# A nanobody against a Sphingomonas histidine kinase

The starting design was a nanobody (VHH) that lay against a helical stretch of a histidine kinase from Sphingomonas, where hydrophobic side chains sat among acidic ones.

Target sequence: MCHALVIEDDWLIADHIICLIEQAGATSIAQADTQDAAIEQARHRRPDIIVSDVKLLEGTGPAAVQRILSQYGDLPVIFVTGTPEDCIPFAPPMVILNKPVNDAVVVDTFRRLAPR

Starting nanobody: EVQLLESGGGLVQPGGSLRLSCAASGFTFSNDFMSWVRQAPGKGPEWVSGISKNGRRTYYARSVKGRFTISRDNSKNTLYLQMNSLRAEDTAVYYCARADPSAQRYRDLFDEKYRGQGTLVTVSS

Folding the sequences together gives this model.
């Protein structure tokens, strides 16, 4: 069982990521389009892994992730971004993937980081 | 020639319901993500809802979530929007739009290559 949280405000990108991580083994997925929504989704059900954009129309992925990790402890995070320089380093496990991403790299990274 | 023809708009009281339809032709409907976009008088375009190619994943703007339901019937090349609990703020011209999953189209919601001519929904007592 693997519950993923996808933090992405572009619904087309979110759908693409969701398809890839379902292929990679996610069994349930919550999606959030703002920083505050992400924090609320994590409160509703703690994710086993987070896949996040960095910039959002409301808030940022890193700020949401930092809050979630502070409340629930370390868990795997994959950032997918065109601006990797805007990512503040987090304690492992974290991976930053540059846009445009390779589908296979997303799937392989998710499989490697997701809890079994 | 690509065509998208919206229908089902009209005048409805607050709290009422309408069902919009969009008939698609001139392209392989099942290969495209589809969306609804609306434009209220004197305002810019607002994304309302989106749906994946096979209809299994649906997405909604926060302002309509829980009240609107997007669906599609790929055998009829038709997109639908069920609108319940309508409010005055929902008054707008509603457009059916194609979405390209390989491109970010969030800011170009009103490109007329990808949308129909719209159907007017008026919510007024």
């Amino acid at each position: 069982m693997c519950h993923a949280l996808v933090i992405e405000d572009d619904w087309l990108i979110a759908d693409h990521i969701i398809c890839l991580i379902e292929q990679a083994g996610a069994t349930s997925i919550a999606q959030a389009d703002t920083q505050d929504a992400a924090i609320e989704q994590a409160r509703h059900r703690r994710p086993d892994i987070i896949v996040s954009d960095v910039k959002l129309l409301e808030g940022t992925g890193p700020a949401a992730v930092q809050r979630i990790l502070s409340q629930y402890g370390d868990l795997p995070v994959i950032f997918v971004t065109g601006t990797p320089e805007d990512c503040i380093p987090f304690a492992p496990p974290m991976v930053i993937l540059n846009k445009p991403v390779n589908d296979a790299v997303v799937v392989d990274t998710f499989r490697r980081l997701a809890p079994r | 020639e690509v065509q998208l023809l919206e229908s089902g708009g009209g005048l409805v009281q607050p709290g009422g319901s309408l069902r919009l339809s969009c008939a698609a032709s001139g392209f392989t409907f099942s290969n495209d993500f589809m969306s609804w976009v609306r434009q209220a008088p004197g305002k810019g375009p607002e994304w309302v809802s989106g749906i994946s190619k096979n209809g299994r994943r649906t997405y909604y703007a926060r302002s309509v979530k829980g009240r609107f339901t997007i669906s599609r019937d790929n055998s009829k090349n038709t997109l639908y929007l069920q609108m319940n609990s309508l409010r005055a703020e929902d008054t707008a011209v509603y457009y059916c739009a194609r979405a390209d999953p390989s491109a970010q189209r969030y800011r170009d919601l009103f490109d007329e290559k990808y949308r129909g001519q719209g159907t007017l929904v008026t919510v007024s007592s």

Every structure and outcome here reflects a computed view of the interface, not a laboratory measurement. Numbering is sequential along each chain and follows no antibody scheme.

The target's Trp11 and Leu12 were covered by the binder's Phe33 (CDR1) and Ala99 (CDR3), with framework Trp47 and CDR2 Tyr59 also against Trp11. The binder's Phe33, Arg57 and Tyr59 met target Asp15, and Arg57 reached on to Ile18 and Glu22. Framework Arg62 formed a salt bridge with target Asp33. Each variant made one swap in the template, meaning the best design up to that point.

## CDR3 beside the target's Asp9 and Asp10

Y106W enlarged a CDR3 tyrosine that only grazed target Asp9. Built from the starting design, this variant was predicted to be the weaker binder. It could not be placed reliably on the target, so poor accommodation of the larger ring was only a possible cause.

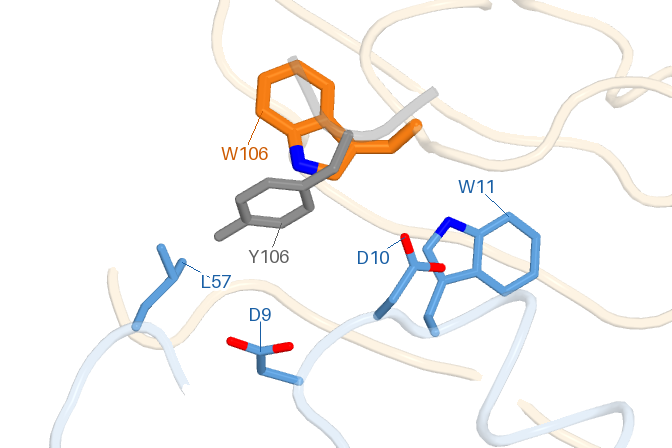
Y106W near target Asp9, Asp10 and Trp11, with the old side chain gray, the new one orange and target residues blue. Only one of the repeated predictions is pictured each time, with dashes for its possible hydrogen bonds; the description keeps to bonds found in a majority of the models.

R105S shortened a CDR3 arginine that had no lasting contact with the target. The swap was predicted to be highly beneficial for binding, and the variant became the template. Ser105 hydrogen-bonded to target Asp10, while neighboring Tyr106 settled against Asp10 and Trp11 and bonded to Asp10 through its backbone. Binder Ala99 lost touch with Trp11. A small polar residue probably let the loop seat itself, which mattered more than a positive charge near an acid.

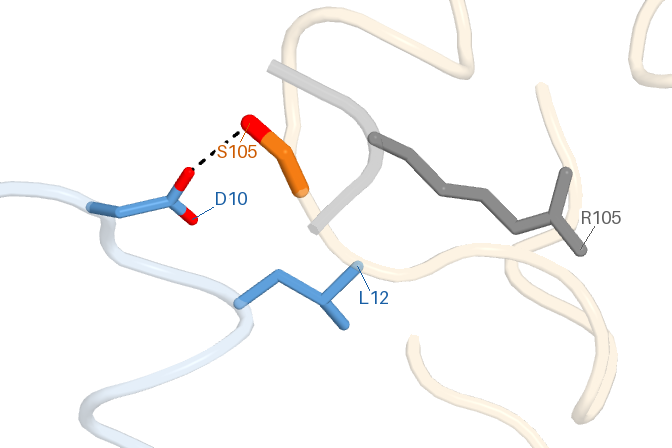
R105S near target Asp10 and Leu12, with the old binder laid onto the new pose.

## Around the target's Leu12 and Asp15

S52F put an aromatic ring in place of a CDR2 serine that lightly brushed target Asp15. According to the structural model, it greatly decreased binding. No dependable arrangement emerged, perhaps because a bulky nonpolar group crowded the carboxylate.

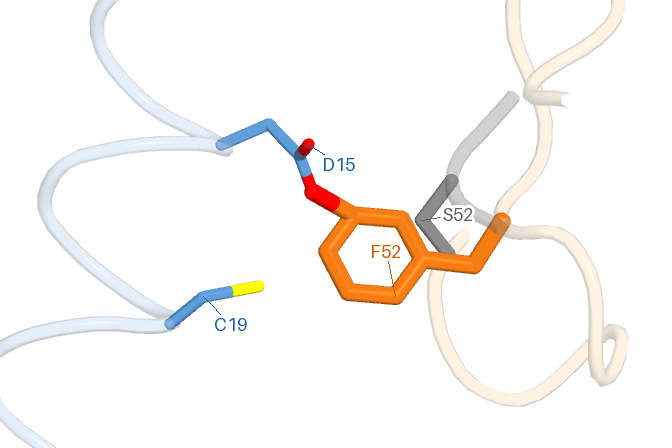
S52F beside target Asp15 and Cys19.

S105Y replaced the serine bonded to target Asp10 with a much longer hydroxyl-bearing residue. Against the template, the variant was modelled as by far the weaker binder. Its placement was uncertain, suggesting that a hydroxyl was useful here only when held close to the backbone.

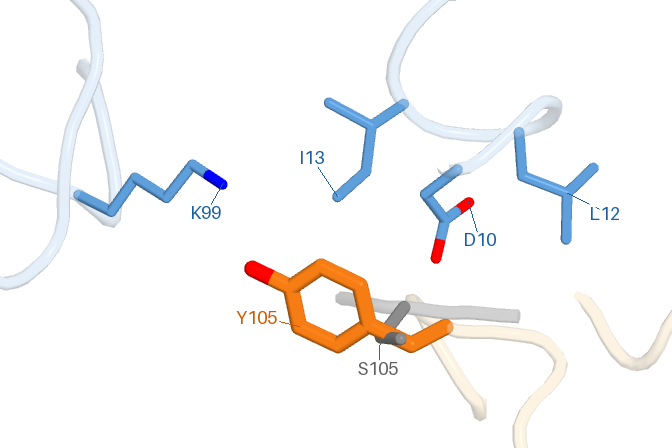
S105Y among target Asp10, Leu12, Ile13 and Lys99.

A99L enlarged the CDR3 alanine resting against target Leu12. The swap was predicted to be severely detrimental, and no convincing complex formed. Although leucine suits a hydrophobic partner, the alanine methyl may already have filled the available space.

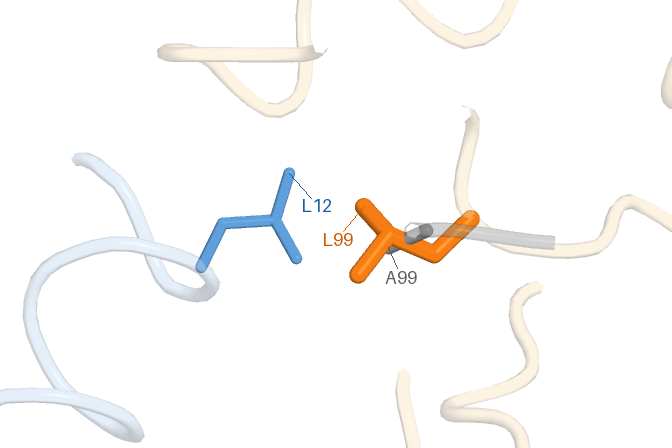
A99L next to target Leu12.

D108E added a methylene to a CDR3 aspartate that made no consistent target contact. In the model, binding decreased sharply and the nanobody found no settled position. The contacts did not explain this, though Asp108 may have helped shape the loop.

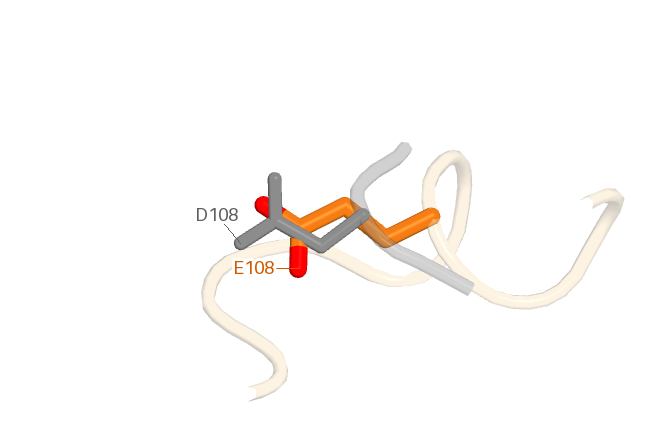
D108E, with no target residue close enough to be drawn.

Y59W changed the CDR2 tyrosine that lay against target Trp11 and Asp15 and hydrogen-bonded to the latter. The variant was expected to bind far more weakly than the template, and its contacts could not be assigned. Tryptophan is wider and lacks the hydroxyl, so it probably could not reproduce that bond.

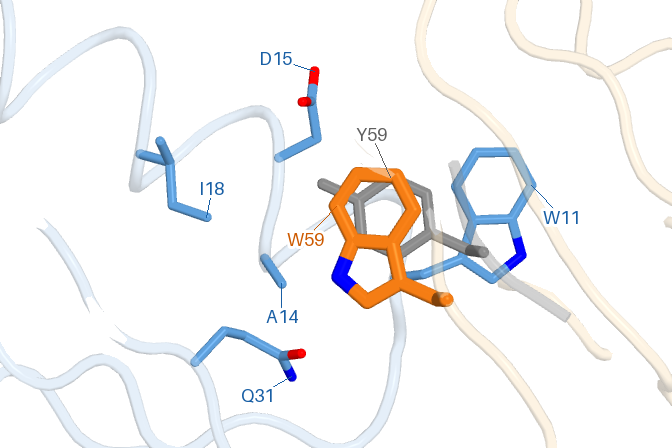
Y59W near target Trp11, Asp15 and Ile18.

S105I exchanged the serine partner of target Asp10 for a branched hydrocarbon. It was predicted to be strongly detrimental, leaving the binding geometry unresolved. Together with arginine and tyrosine, isoleucine pointed to a position that needed to be small and polar.

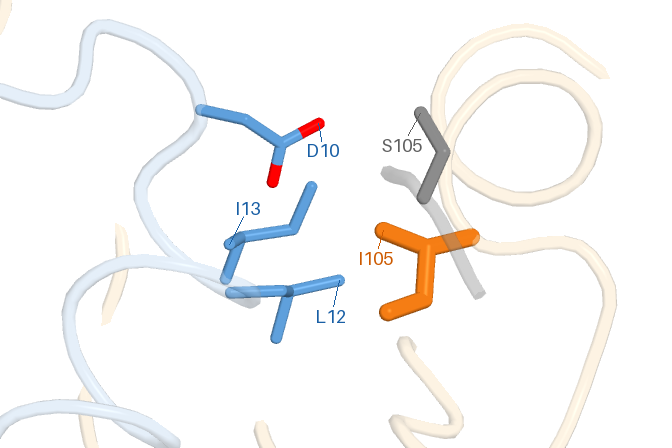
S105I beside target Asp10, Leu12 and Ile13.

Y59F removed only the hydroxyl from the tyrosine that touched target Trp11 and bonded to Asp15. Modelled binding decreased steeply. The ring still met both residues, but the hydrogen bond was gone, which implicated that bond as a major part of the tyrosine's contribution.

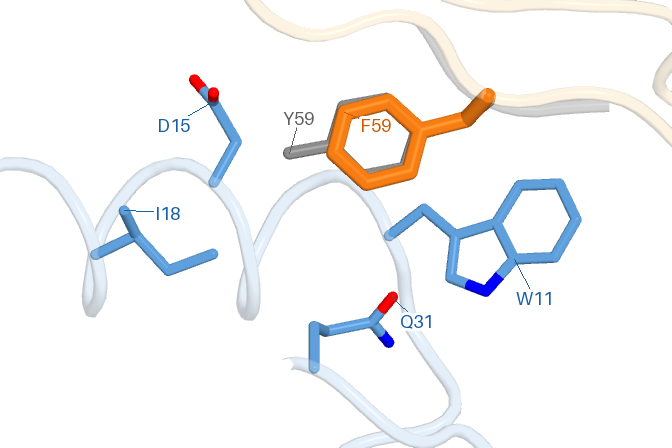
Y59F with target Trp11, Asp15, Ile18 and Gln31.

Q104F placed a ring at a CDR3 glutamine that skimmed target Leu12, Ile13 and Pro100. The variant was computed to be a much weaker binder than the template, with no trustworthy fit. Despite its nonpolar surroundings, the position may have lacked room or needed the polar amide.

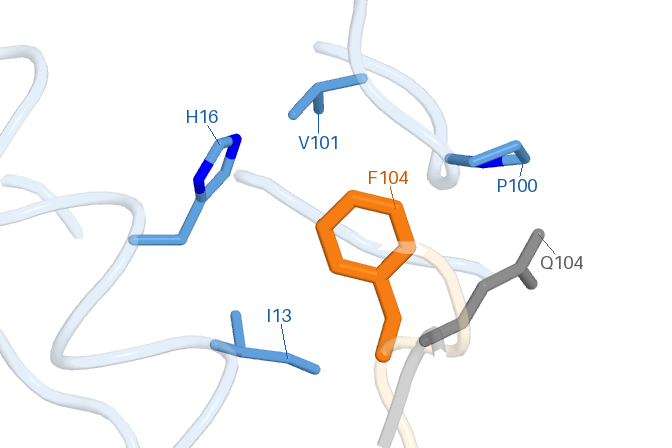
Q104F near target Ile13, His16, Pro100 and Val101.

Y59N substituted a short amide for the tyrosine spanning target Trp11 and Asp15. The swap was predicted to be detrimental. Asn59 still touched Trp11 but lost Asp15, presumably for lack of reach, and binder Tyr106 also left Trp11. The contacts did not explain why this cost less than phenylalanine.

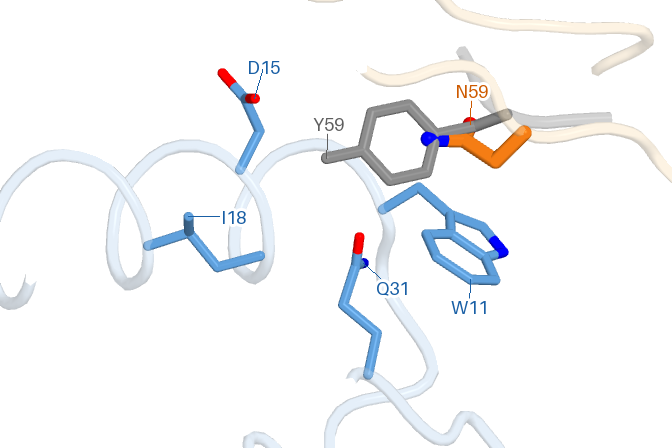
Y59N with target Trp11, Asp15, Ile18 and Gln31.

## The flanks of the binder's Ser105

Y106R introduced a positive charge where tyrosine leaned on target Asp10 and Trp11 and bonded to Asp10 through its backbone. According to the model, it decreased binding. Arg106 kept the Asp10 contacts and added a hydrogen bond to the backbone of target Asp9, but it gave up Trp11, and binder Ser105 lost its bond to Asp10. Those losses apparently outweighed the gain.

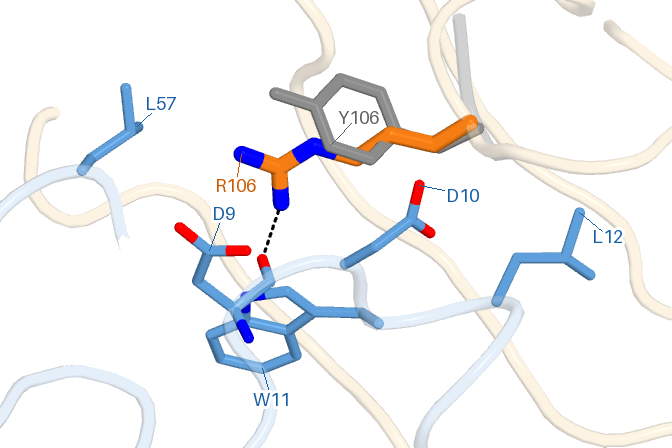
Y106R near target Asp9, Asp10 and Trp11.

Q104V put a compact hydrophobe in place of the glutamine at the fringe of target Leu12, Ile13 and Pro100. Compared with the template, this was the weaker binder in the prediction. Valine made only glancing contact with target Asp10, Leu12 and Ile13. As with phenylalanine, the swap seemed to sacrifice a polar group without gaining useful packing.

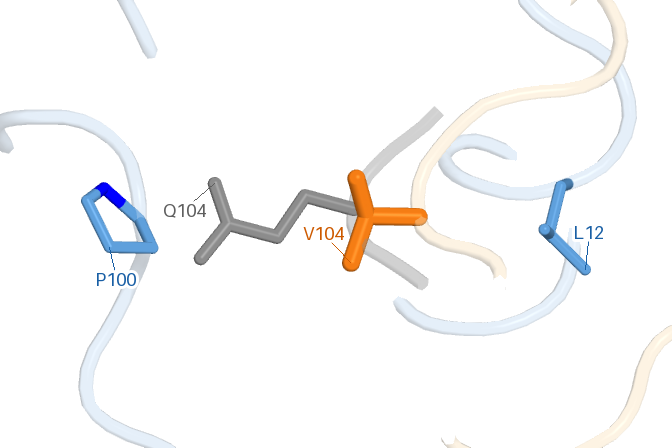
Q104V beside target Leu12 and Pro100.

## CDR2 at the target's Ile18 and Glu22

R57H replaced the CDR2 arginine that formed salt bridges with target Asp15 and Glu22 and lay against Ile18. The swap was predicted to be beneficial and joined R105S in the template. His57 rested against Ile18 and Glu22 and hydrogen-bonded to Glu22, while binder Tyr59 gained contact with Ile18. A compact ring may have fitted the helix more closely, and exposed salt bridges often contribute little because water competes for the charges.

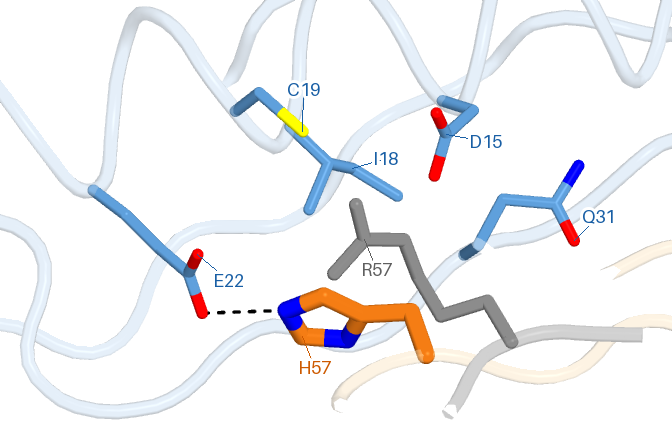
R57H alongside target Asp15, Ile18 and Glu22.

## CDR3 toward the target's Trp11 and Leu57

Y106R was made again, now with His57 present, at the tyrosine that still contacted target Asp10 and Trp11. Computed binding decreased greatly, and this time no reliable complex emerged. Both results suggested that the tyrosine ring was worth more than a charge complementary to the nearby acids.

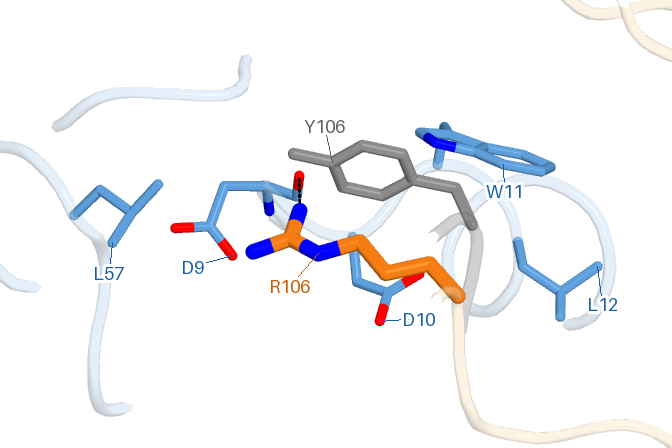
Y106R among target Asp9, Asp10, Trp11 and Leu57.

R107S trimmed a CDR3 arginine that had only marginal contact with target Leu57. The variant was predicted to bind far more weakly than the template and had no well-defined placement. So faint a contact could not account for the loss, which might have involved loop shape or general attraction to the acidic surface.

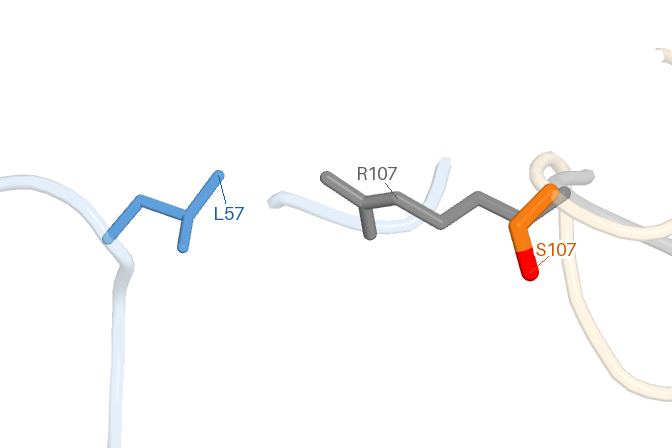
R107S near target Leu57.

## CDR1 and CDR2 around the target's Trp11

F33P put proline at the CDR1 phenylalanine, which in this template touched target Leu12 and Asp15. The swap was expected to benefit binding and was carried forward. Pro33 nestled against target Trp11 and Leu12, and binder Ser35 also reached Trp11. The smaller ring probably let CDR1 close around the tryptophan while removing nonpolar bulk from beside Asp15.

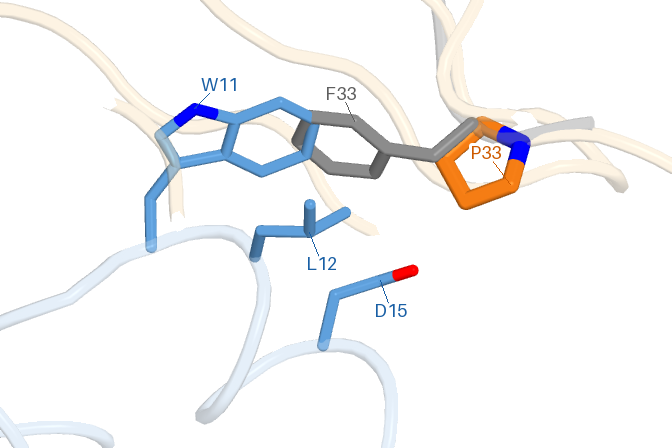
F33P with target Trp11, Leu12 and Asp15.

Y59R exchanged the tyrosine that now contacted target Trp11, Asp15 and Ile18 for a flexible cation. In the structural model, binding fell by a large margin. Arg59 kept Trp11 but hydrogen-bonded to target Gln31 and the Glu8 backbone, abandoning Asp15 and Ile18, and binder Tyr106 lost Trp11. Bonds elsewhere apparently could not replace the one to Asp15.

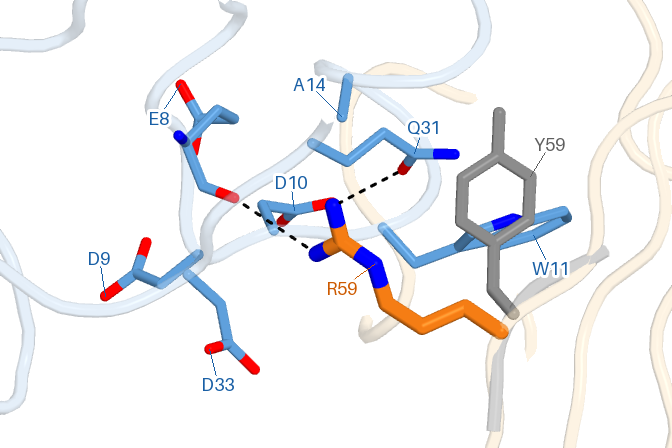
Y59R near target Glu8, Trp11 and Gln31.

## What the target asks of a binder

The best design combined F33P/R57H/R105S. It was predicted to bind far better than the starting design, with a confidently modelled interface.

Final nanobody: EVQLLESGGGLVQPGGSLRLSCAASGFTFSNDPMSWVRQAPGKGPEWVSGISKNGRHTYYARSVKGRFTISRDNSKNTLYLQMNSLRAEDTAVYYCARADPSAQSYRDLFDEKYRGQGTLVTVSS

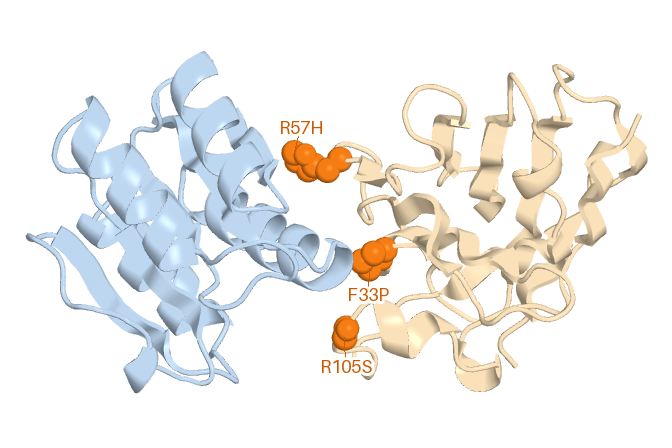
The final complex, with the target pale blue, the binder pale orange and side chains that differ from the start as orange spheres.

The predictions favored close packing around target Trp11 and Leu12, supplied by the binder's compact Pro33, Ser35 and Ala99 and aromatic Trp47, Tyr59 and Tyr106. At the surrounding target acids they favored well-placed hydrogen bonds: a short serine at 105 and the backbone at 106 for Asp10, the tyrosine hydroxyl at 59 for Asp15, and histidine at 57 for Glu22. Binder His57 and Tyr59 also covered target Ile18, while Arg62 kept its salt bridge to target Asp33.

The predictions disfavored added bulk at binder positions 52, 99 and 105, hydrophobic swaps at 104, and every replacement tried for Tyr59 or Tyr106, including arginine despite the acidic surface. They also favored retaining the binder's Arg107 and Asp108, which mattered even with little or no direct contact.